Student: How does a binder grip a patch of helices and loops where acids, histidines and hydrophobic side chains lie side by side? Here the binder is a nanobody, and the target is an OsmC family protein from Limosilactobacillus.

Target: MGDSEWAIKNQAREHTFMCDTIKSDGQETGPNPVEYLTGAVNSCVTMSAGMVIKSHQLAIKNFHLTTSATTKDLGHSQSIVTKMHLQVAMDTDLSKEEQQSFVDHVLAVSTVYQTVAKAVAMTVTIAE

Starting nanobody: EVQLVESGGGLVQAGGSLRLSCVASGISLKGEIMAWYRQPPGNERDWVATITKKRTKYADSVKGRFTVSRDNAKNTLYLQMNSLEPEDTATYYCWDLKNMIWGQGTLVTVSS

A model of the two together, with the target as the first chain:
């Protein structure tokens, strides 16, 4: 364990990152496990969006994604993430229909999104 | 089954023109984001143009010489290629964003 009772130091290849609990004094050393799950979805979808935009020269700028999760208490010290919501914003002259087609494509090629979607109810909205 | 079929390729002398067609089946092209790509012999596939409802964007190398259009009644995407150069020699592909599919390609050869 890391410097606090619940802090976890993770290593992926040569990279390290901290996971911690939410603390009332705000002194946690990193995001919690559910925040890492939403972050992984956010990162994969955002990277996929960048690749799709570049590969096909789409007139999309300032792609931004916020991903949030809803947990459900199952009792007996058990809980699960039941839902995730992805809110997408972009600067573009694409129509709403074209924006939806772009987002659908991005989600289809996003490995982490597709994996999480097997277990979690996913919703996606495109900001006005 | 969704399919895209390109046609209209062939041998043309430098300075000439060709019009490529991409006929879609199993999908309506109305409202689709579509693109043209080309693959020169022995090279990677290059982006040529993207068409949306509002506009068409072109690669710098073809701007002013190539024009994309679509005919929704015939469910067909066109690439009008004018002032062809030997560097335009390639297999040309159309592409549909929503279904993530390519056609089989049509070969254009521009002789000097």
């Amino acid at each position: 364990m890391g410097d606090s009772e619940w802090a976890i130091k993770n290593q992926a290849r040569e990279h390290t990152f901290m996971c911690d609990t939410i603390k009332s004094d705000g002194q946690e050393t990193g995001p919690n496990p559910v925040e890492y799950l939403t972050g992984a979805v956010n990162s994969c979808v955002t990277m996929s969006a960048g690749m799709v935009i570049k590969s096909h020269q789409l007139a999309i700028k300032n792609f931004h994604l916020t991903t949030s999760a809803t947990t459900k208490d199952l009792g007996h010290s058990q809980s699960i993430v039941t839902k995730m919501h992805l809110q997408v914003a972009m600067d573009t002259d694409l129509s709403k229909e074209e924006q939806q087609s772009f987002v659908d494509h991005v989600l289809a090629v996003s490995t982490v999104y597709q994996t999480v979607a097997k277990a979690v109810a996913m919703t996606v909205t495109i900001a006005e | 089954e969704v399919q895209l079929v390109e046609s209209g390729g062939g041998l043309v002398q430098a300075g000439g023109s060709l019009r490529l067609s991409c006929v879609a089946s199993g999908i309506s092209l109305k409202g689709e984001i579509m693109a043209w790509y080309r693959q020169p012999p022995g090279n990677e596939r290059d982006w040529v143009a993207t068409i949306t409802k509002k506009r068409t964007k072109y690669a710098d190398s073809v701007k002013g010489r190539f024009t994309v259009s679509r005919d929704n009644a015939k469910n067909t995407l066109y690439l009008q290629m004018n002032s062809l150069e030997p560097e335009d020699t390639a297999t040309y592909y159309c592409w549909d964003l929503k279904n993530m599919i390519w056609g089989q390609g049509t070969l254009v050869t521009v002789s000097s």

Tutor: It has to bury greasy surface while finding partners for the polar groups it takes from water. All structures and outcomes here are computed, with no experimental confirmation. Numbering runs sequentially along each chain, not by an antibody scheme.

Student: Which is predicted to bind more tightly, the L97Q variant or the starting design?

Tutor: The starting design, by far, so it remains the running best. In CDR3, L97 rests against the target's L58, S101 and H105, and its backbone hydrogen-bonds to H105. With glutamine, no reliable binding arrangement emerges, suggesting that a polar amide suits this partly greasy spot poorly.

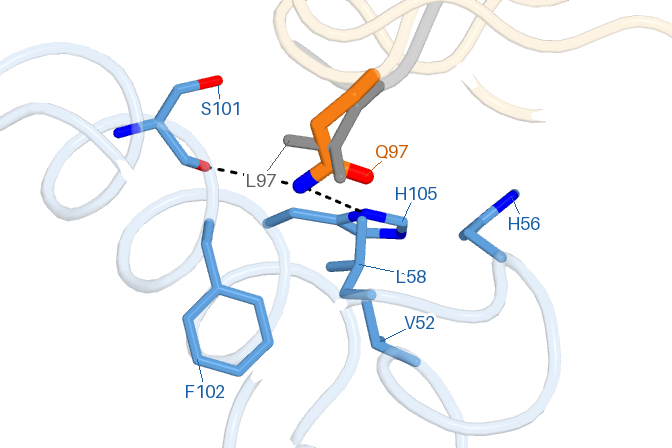
L97Q is shown with target V52, H56, L58, S101, F102 and H105, the old side chain gray, the new one orange and target residues blue. The close-ups each come from a single predicted structure, whose polar contacts are dashed; the discussion ignores those that don't recur across predictions.

Student: How does E32H affect the predicted favourability of binding?

Tutor: It goes up, making this the running best. Neither side chain at this CDR1 position keeps hold of the target, so contacts don't explain the gain. Removing a negative charge may help against an acidic site.

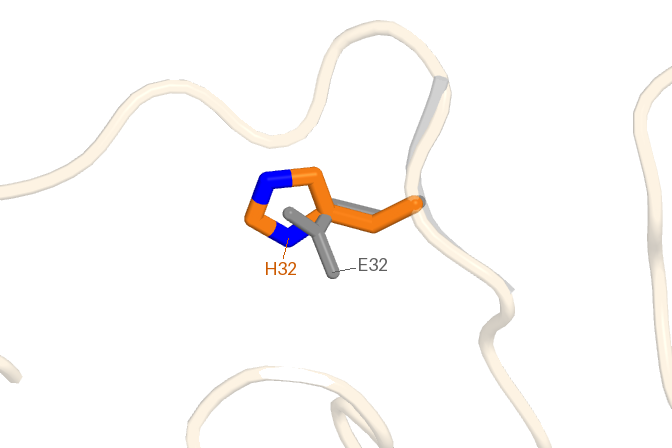
E32H is shown, with no target residue close enough to draw.

Student: Could K54R weaken the interaction?

Tutor: Unlikely; predicted binding stays similar, and K54 is kept. Either long, positive side chain lies against the target's D93 from CDR2.

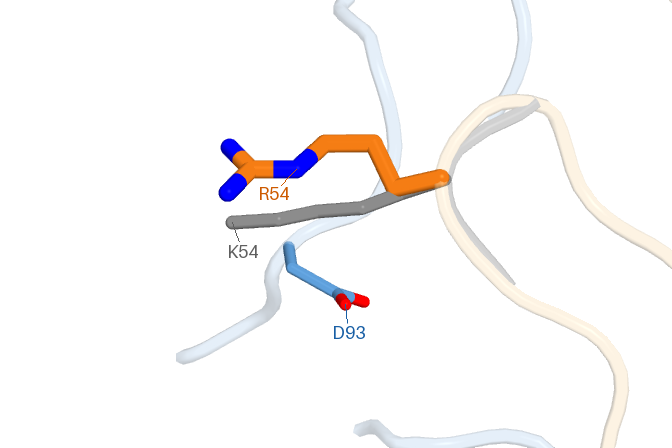
K54R is shown with target D93.

Student: How should K30S+K57T+M100R rank against the running best?

Tutor: Below it in predicted binding. In CDR2, K57 touches the target's Q57 and hydrogen-bonds to its backbone, whereas threonine only grazes target H56 and Q57. S30 in CDR1 brushes target E97, and R100 in CDR3 keeps methionine's contacts with target H105 and A108. Shortening K57 may be the cost, but this trial cannot separate the edits.

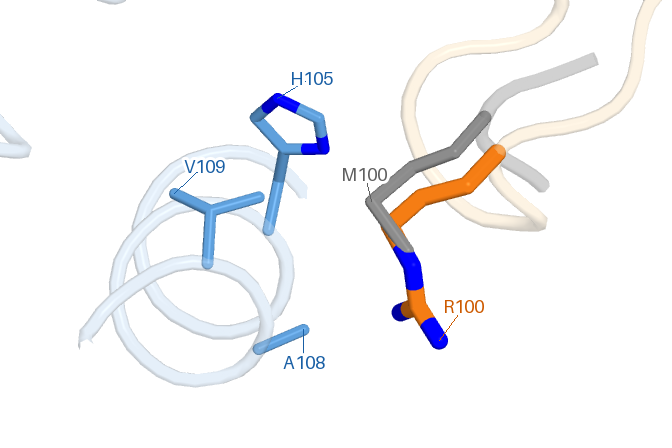
M100R is shown with target H105, A108 and V109.

Student: Would L97F be a step backward?

Tutor: Yes, predicted binding worsens. Beyond the target's S101 and H105, the ring reaches its V52, H56, L58 and F102. However, the backbone hydrogen bond to target H105 disappears, binder W95 leaves that histidine, and binder K98 leaves target S101. In these surroundings, the extra bulk seems to displace its neighbours.

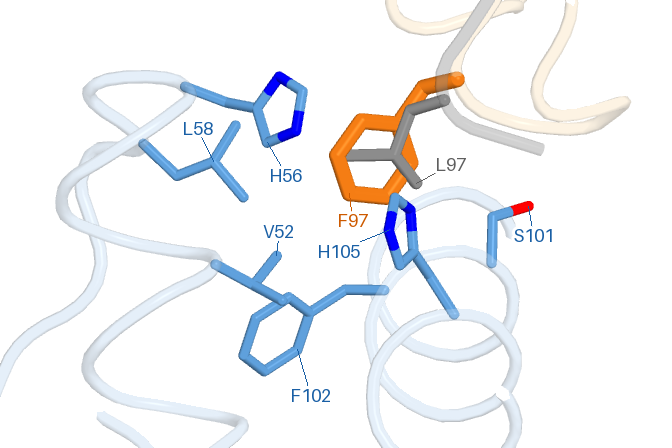
L97F is shown with target V52, H56, L58, S101, F102 and H105.

Student: Compare G31N with the running best: which is expected to bind more tightly?

Tutor: Neither; they look equivalent, so glycine stays. G31 in CDR1 skims the target's E98, and asparagine adds only a glancing touch on target E97.

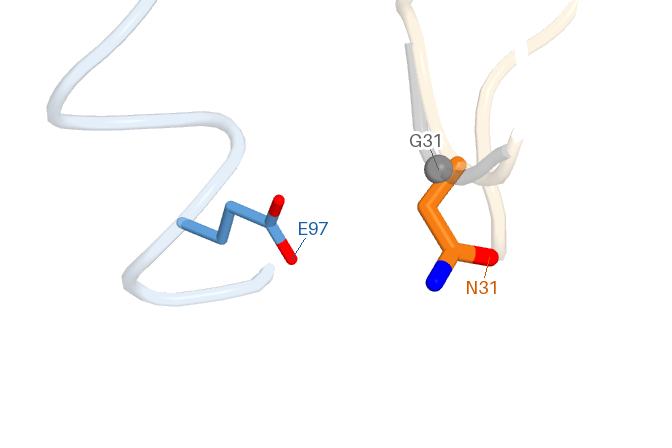
G31N is shown with target E97.

Student: What does R55G+K57H+M100F do to the favourability of binding?

Tutor: It is predicted to fall sharply. The edits remove CDR2 residue R55's salt bridge to target D93 and replace the side chains meeting target Q57, H105 and A108. The variant cannot be placed with confidence, so its contacts are unknown, and no single edit takes the blame.

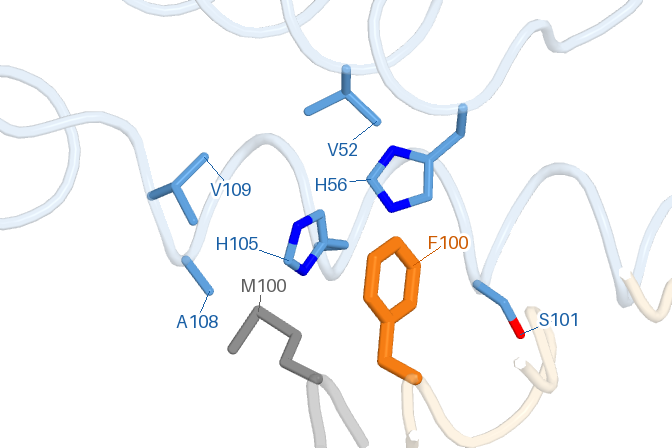
M100F is shown with target V52, H56, S101, H105, A108 and V109.

Student: Could G31E+T50D+M100Q weaken the interaction?

Tutor: Yes, it is expected to weaken it greatly, and no dependable complex emerges. Beforehand, T50 in CDR2 hydrogen-bonds to the backbone of target H56, G31 lies near target E98, and M100 covers target H105 and A108. The new acids might repel this acidic surface or be costly to bury, though their effects aren't isolated.

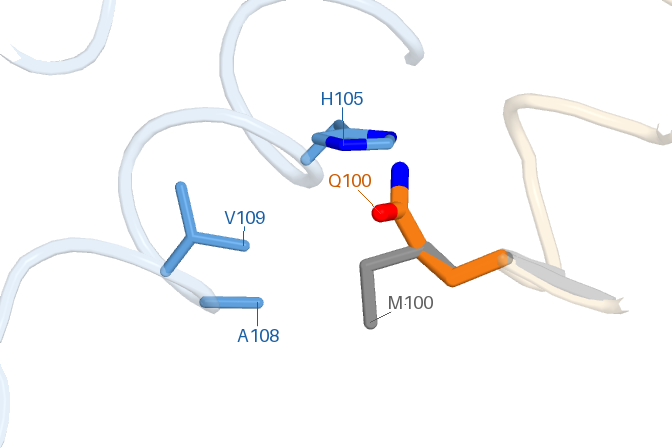
M100Q, laid onto the earlier design's pose, is shown with target H105, A108 and V109.

Student: Where does R55P rank against the running best?

Tutor: Far below it in predicted binding, with no trustworthy placement. Proline cannot make arginine's salt bridge to target D93, and it may also distort CDR2.

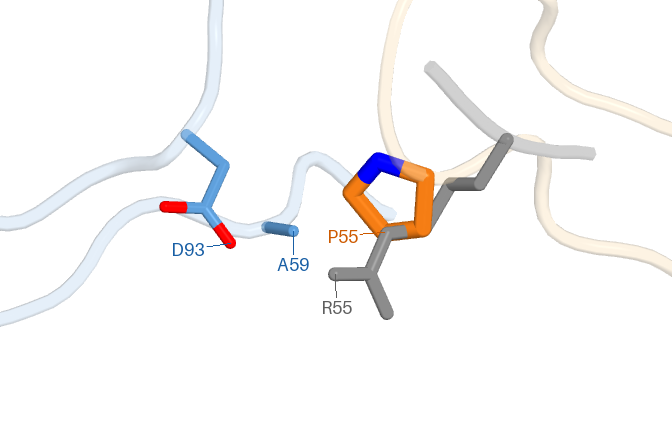
R55P is shown with target A59 and D93.

Student: Would K57N set this binder back?

Tutor: Yes, modelled binding worsens. Asparagine keeps the hydrogen bond to the backbone of target Q57 but loses lysine's packing against that residue. Binder R55 gains contact with target A59, apparently without compensating. Lysine's length or charge probably matters.

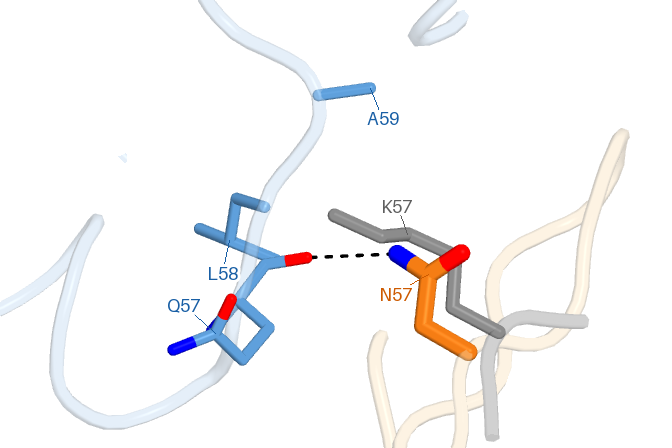
K57N is shown with target Q57, L58 and A59.

Student: Which is predicted to hold the target more tightly, R55Y or the running best?

Tutor: The running best, by a wide margin. Tyrosine lies against the target's A59 and L94 and hydrogen-bonds to the A59 backbone, while binder K57 shifts its bond from the backbone of target Q57 to the side chain. But the salt bridge to target D93 is gone, as with proline, which points to that charge pair being important.

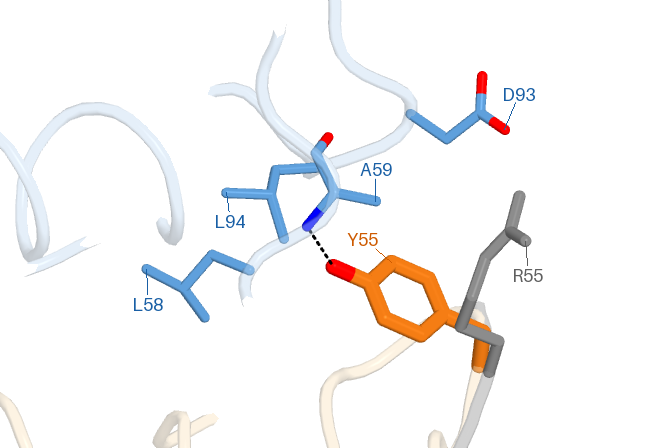
R55Y is shown with target L58, A59, D93 and L94.

Student: How does the favourability of binding respond to K53R+W95L+L97F?

Tutor: It is predicted to rise, and all three edits enter the running best. R53 in CDR2 keeps lysine's backbone hydrogen bond to target E98. In CDR3, W95 presses on target H56 and H105, while its replacement hardly reaches H105. F97 now meets target V52, H56 and H105 with the backbone bond to H105 intact.

CDR1 also engages: G31 and I33 form backbone hydrogen bonds to target E98 and S101 respectively, and I33 trades target L94 for F102. Binder Y37 and K57 lose their bonds to the target's backbone. Since L97F alone does worse, the smaller L95 may make room for the ring, although K53R could contribute.

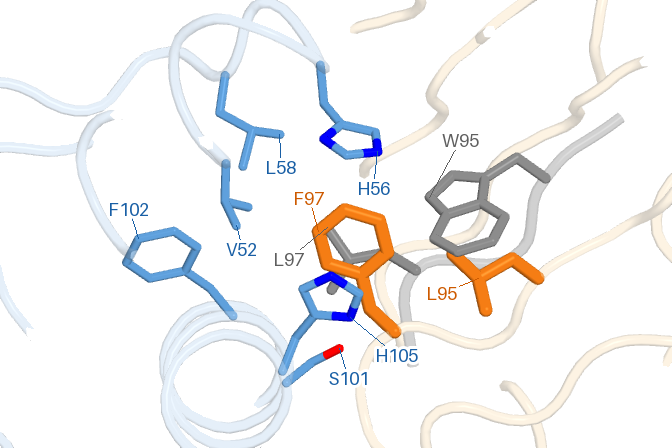
W95L+L97F is shown with target V52, H56, L58, S101, F102 and H105.

Student: Might M100N weaken the interaction?

Tutor: Unlikely; it is predicted to strengthen it, and the edit is carried forward. Methionine at this stage rests on target H105 and V109. Asparagine instead hydrogen-bonds to H105 and touches target A108, while binder L95 settles against H105. A compact polar partner appears to suit that histidine.

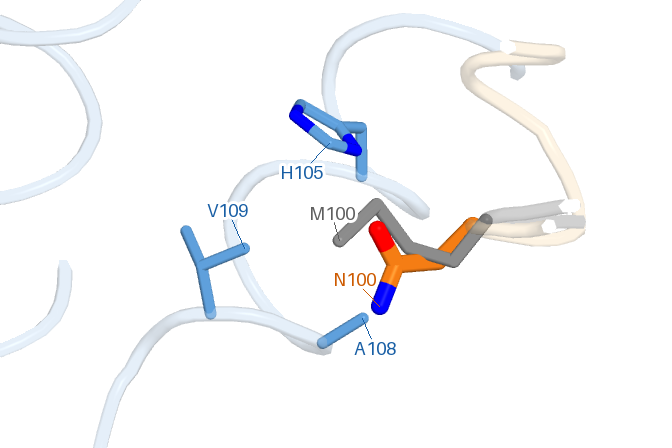
M100N is shown with target H105, A108 and V109.

Student: How should G31R+T50Y+K54R be ranked against the running best?

Tutor: Far below it in predicted binding, with no convincing complex. G31 bonds backbone to backbone with target E98, and T50 sits against target H56, bonding to its backbone, so large replacements may not fit. K54R, beside target D93, is neutral alone in its earlier trial, making the other two edits likelier causes.

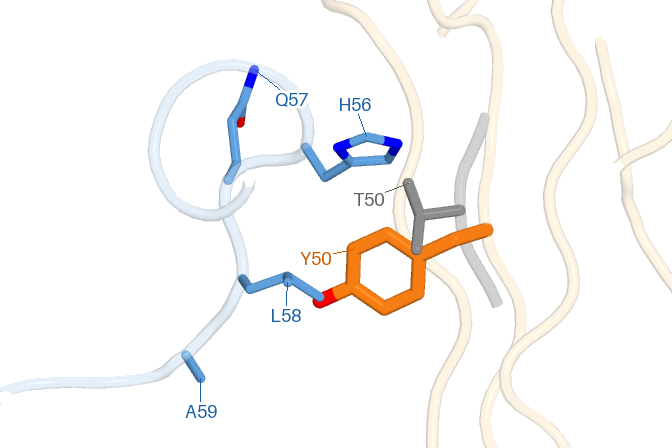
T50Y is shown with target H56, Q57, L58 and A59.

Student: Would F97Y be a step backward?

Tutor: Yes, predicted binding worsens greatly. Tyrosine keeps the ring's contacts with target V52, H56 and H105 and adds a hydrogen bond to H56. Yet binder I33 loses target L58, and binder L95 loses target H105. Accommodating the hydroxyl may disrupt the surrounding packing; as with glutamine, polarity seems unwelcome here.

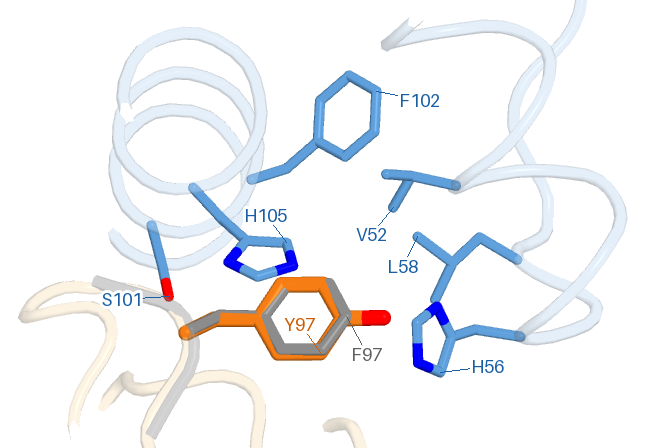
F97Y is shown with target V52, H56, L58, S101, F102 and H105.

Student: Between K98Y and the running best, which is expected to bind more tightly?

Tutor: The running best. K98 in CDR3 lies along target S101 and D104, with a backbone hydrogen bond to the serine and a salt bridge to the aspartate. Tyrosine only brushes both, and binder F97's new contact with S101 apparently cannot repay the loss.

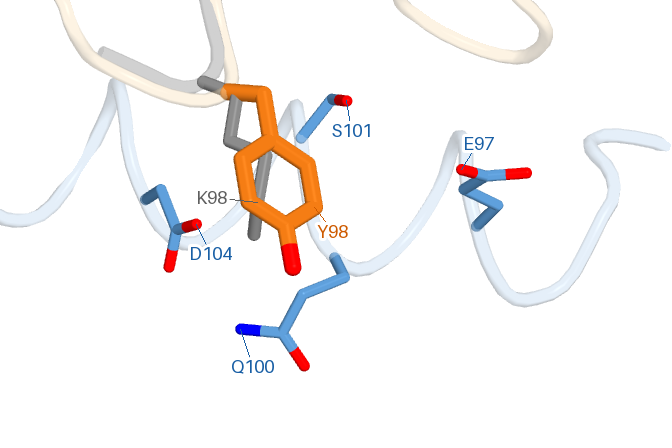
K98Y is shown with target E97, Q100, S101 and D104.

Student: Which design is best overall?

Tutor: The one carrying E32H+K53R+W95L+L97F+M100N. It is predicted to bind far better than the start, with a confidently modelled interface.

Final nanobody: EVQLVESGGGLVQAGGSLRLSCVASGISLKGHIMAWYRQPPGNERDWVATITRKRTKYADSVKGRFTVSRDNAKNTLYLQMNSLEPEDTATYYCLDFKNNIWGQGTLVTVSS

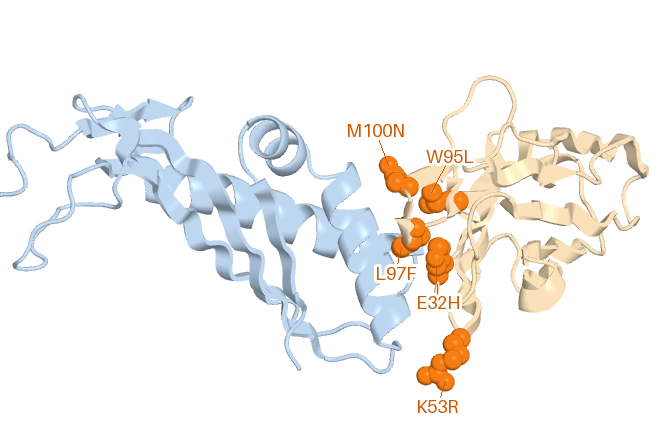
The whole final complex is shown with the target pale blue, the binder pale orange and side chains that differ from the start as orange spheres.

Student: So what does this target want from a binder?

Tutor: The predictions favour positive side chains facing its acids: binder R55 at target D93, and binder K98 at target D104. Against target V52, H56 and H105, they favour a nonpolar residue at binder position 97, with phenylalanine preferred when accompanied by L95 and R53. They also favour binder N100 as a partner for target H105, the long K57 against target Q57, and histidine over glutamate at binder position 32.

Binder Y37, W47 and T50 surround target H56, while binder G31 and I33 hold the helix bearing target E98 and F102. Combined edits tentatively argue against bulky or acidic residues at binder positions 31 and 50. Above all, the predictions favour keeping polar groups away from binder position 97 and preserving both salt bridges, even when a replacement offers new contacts.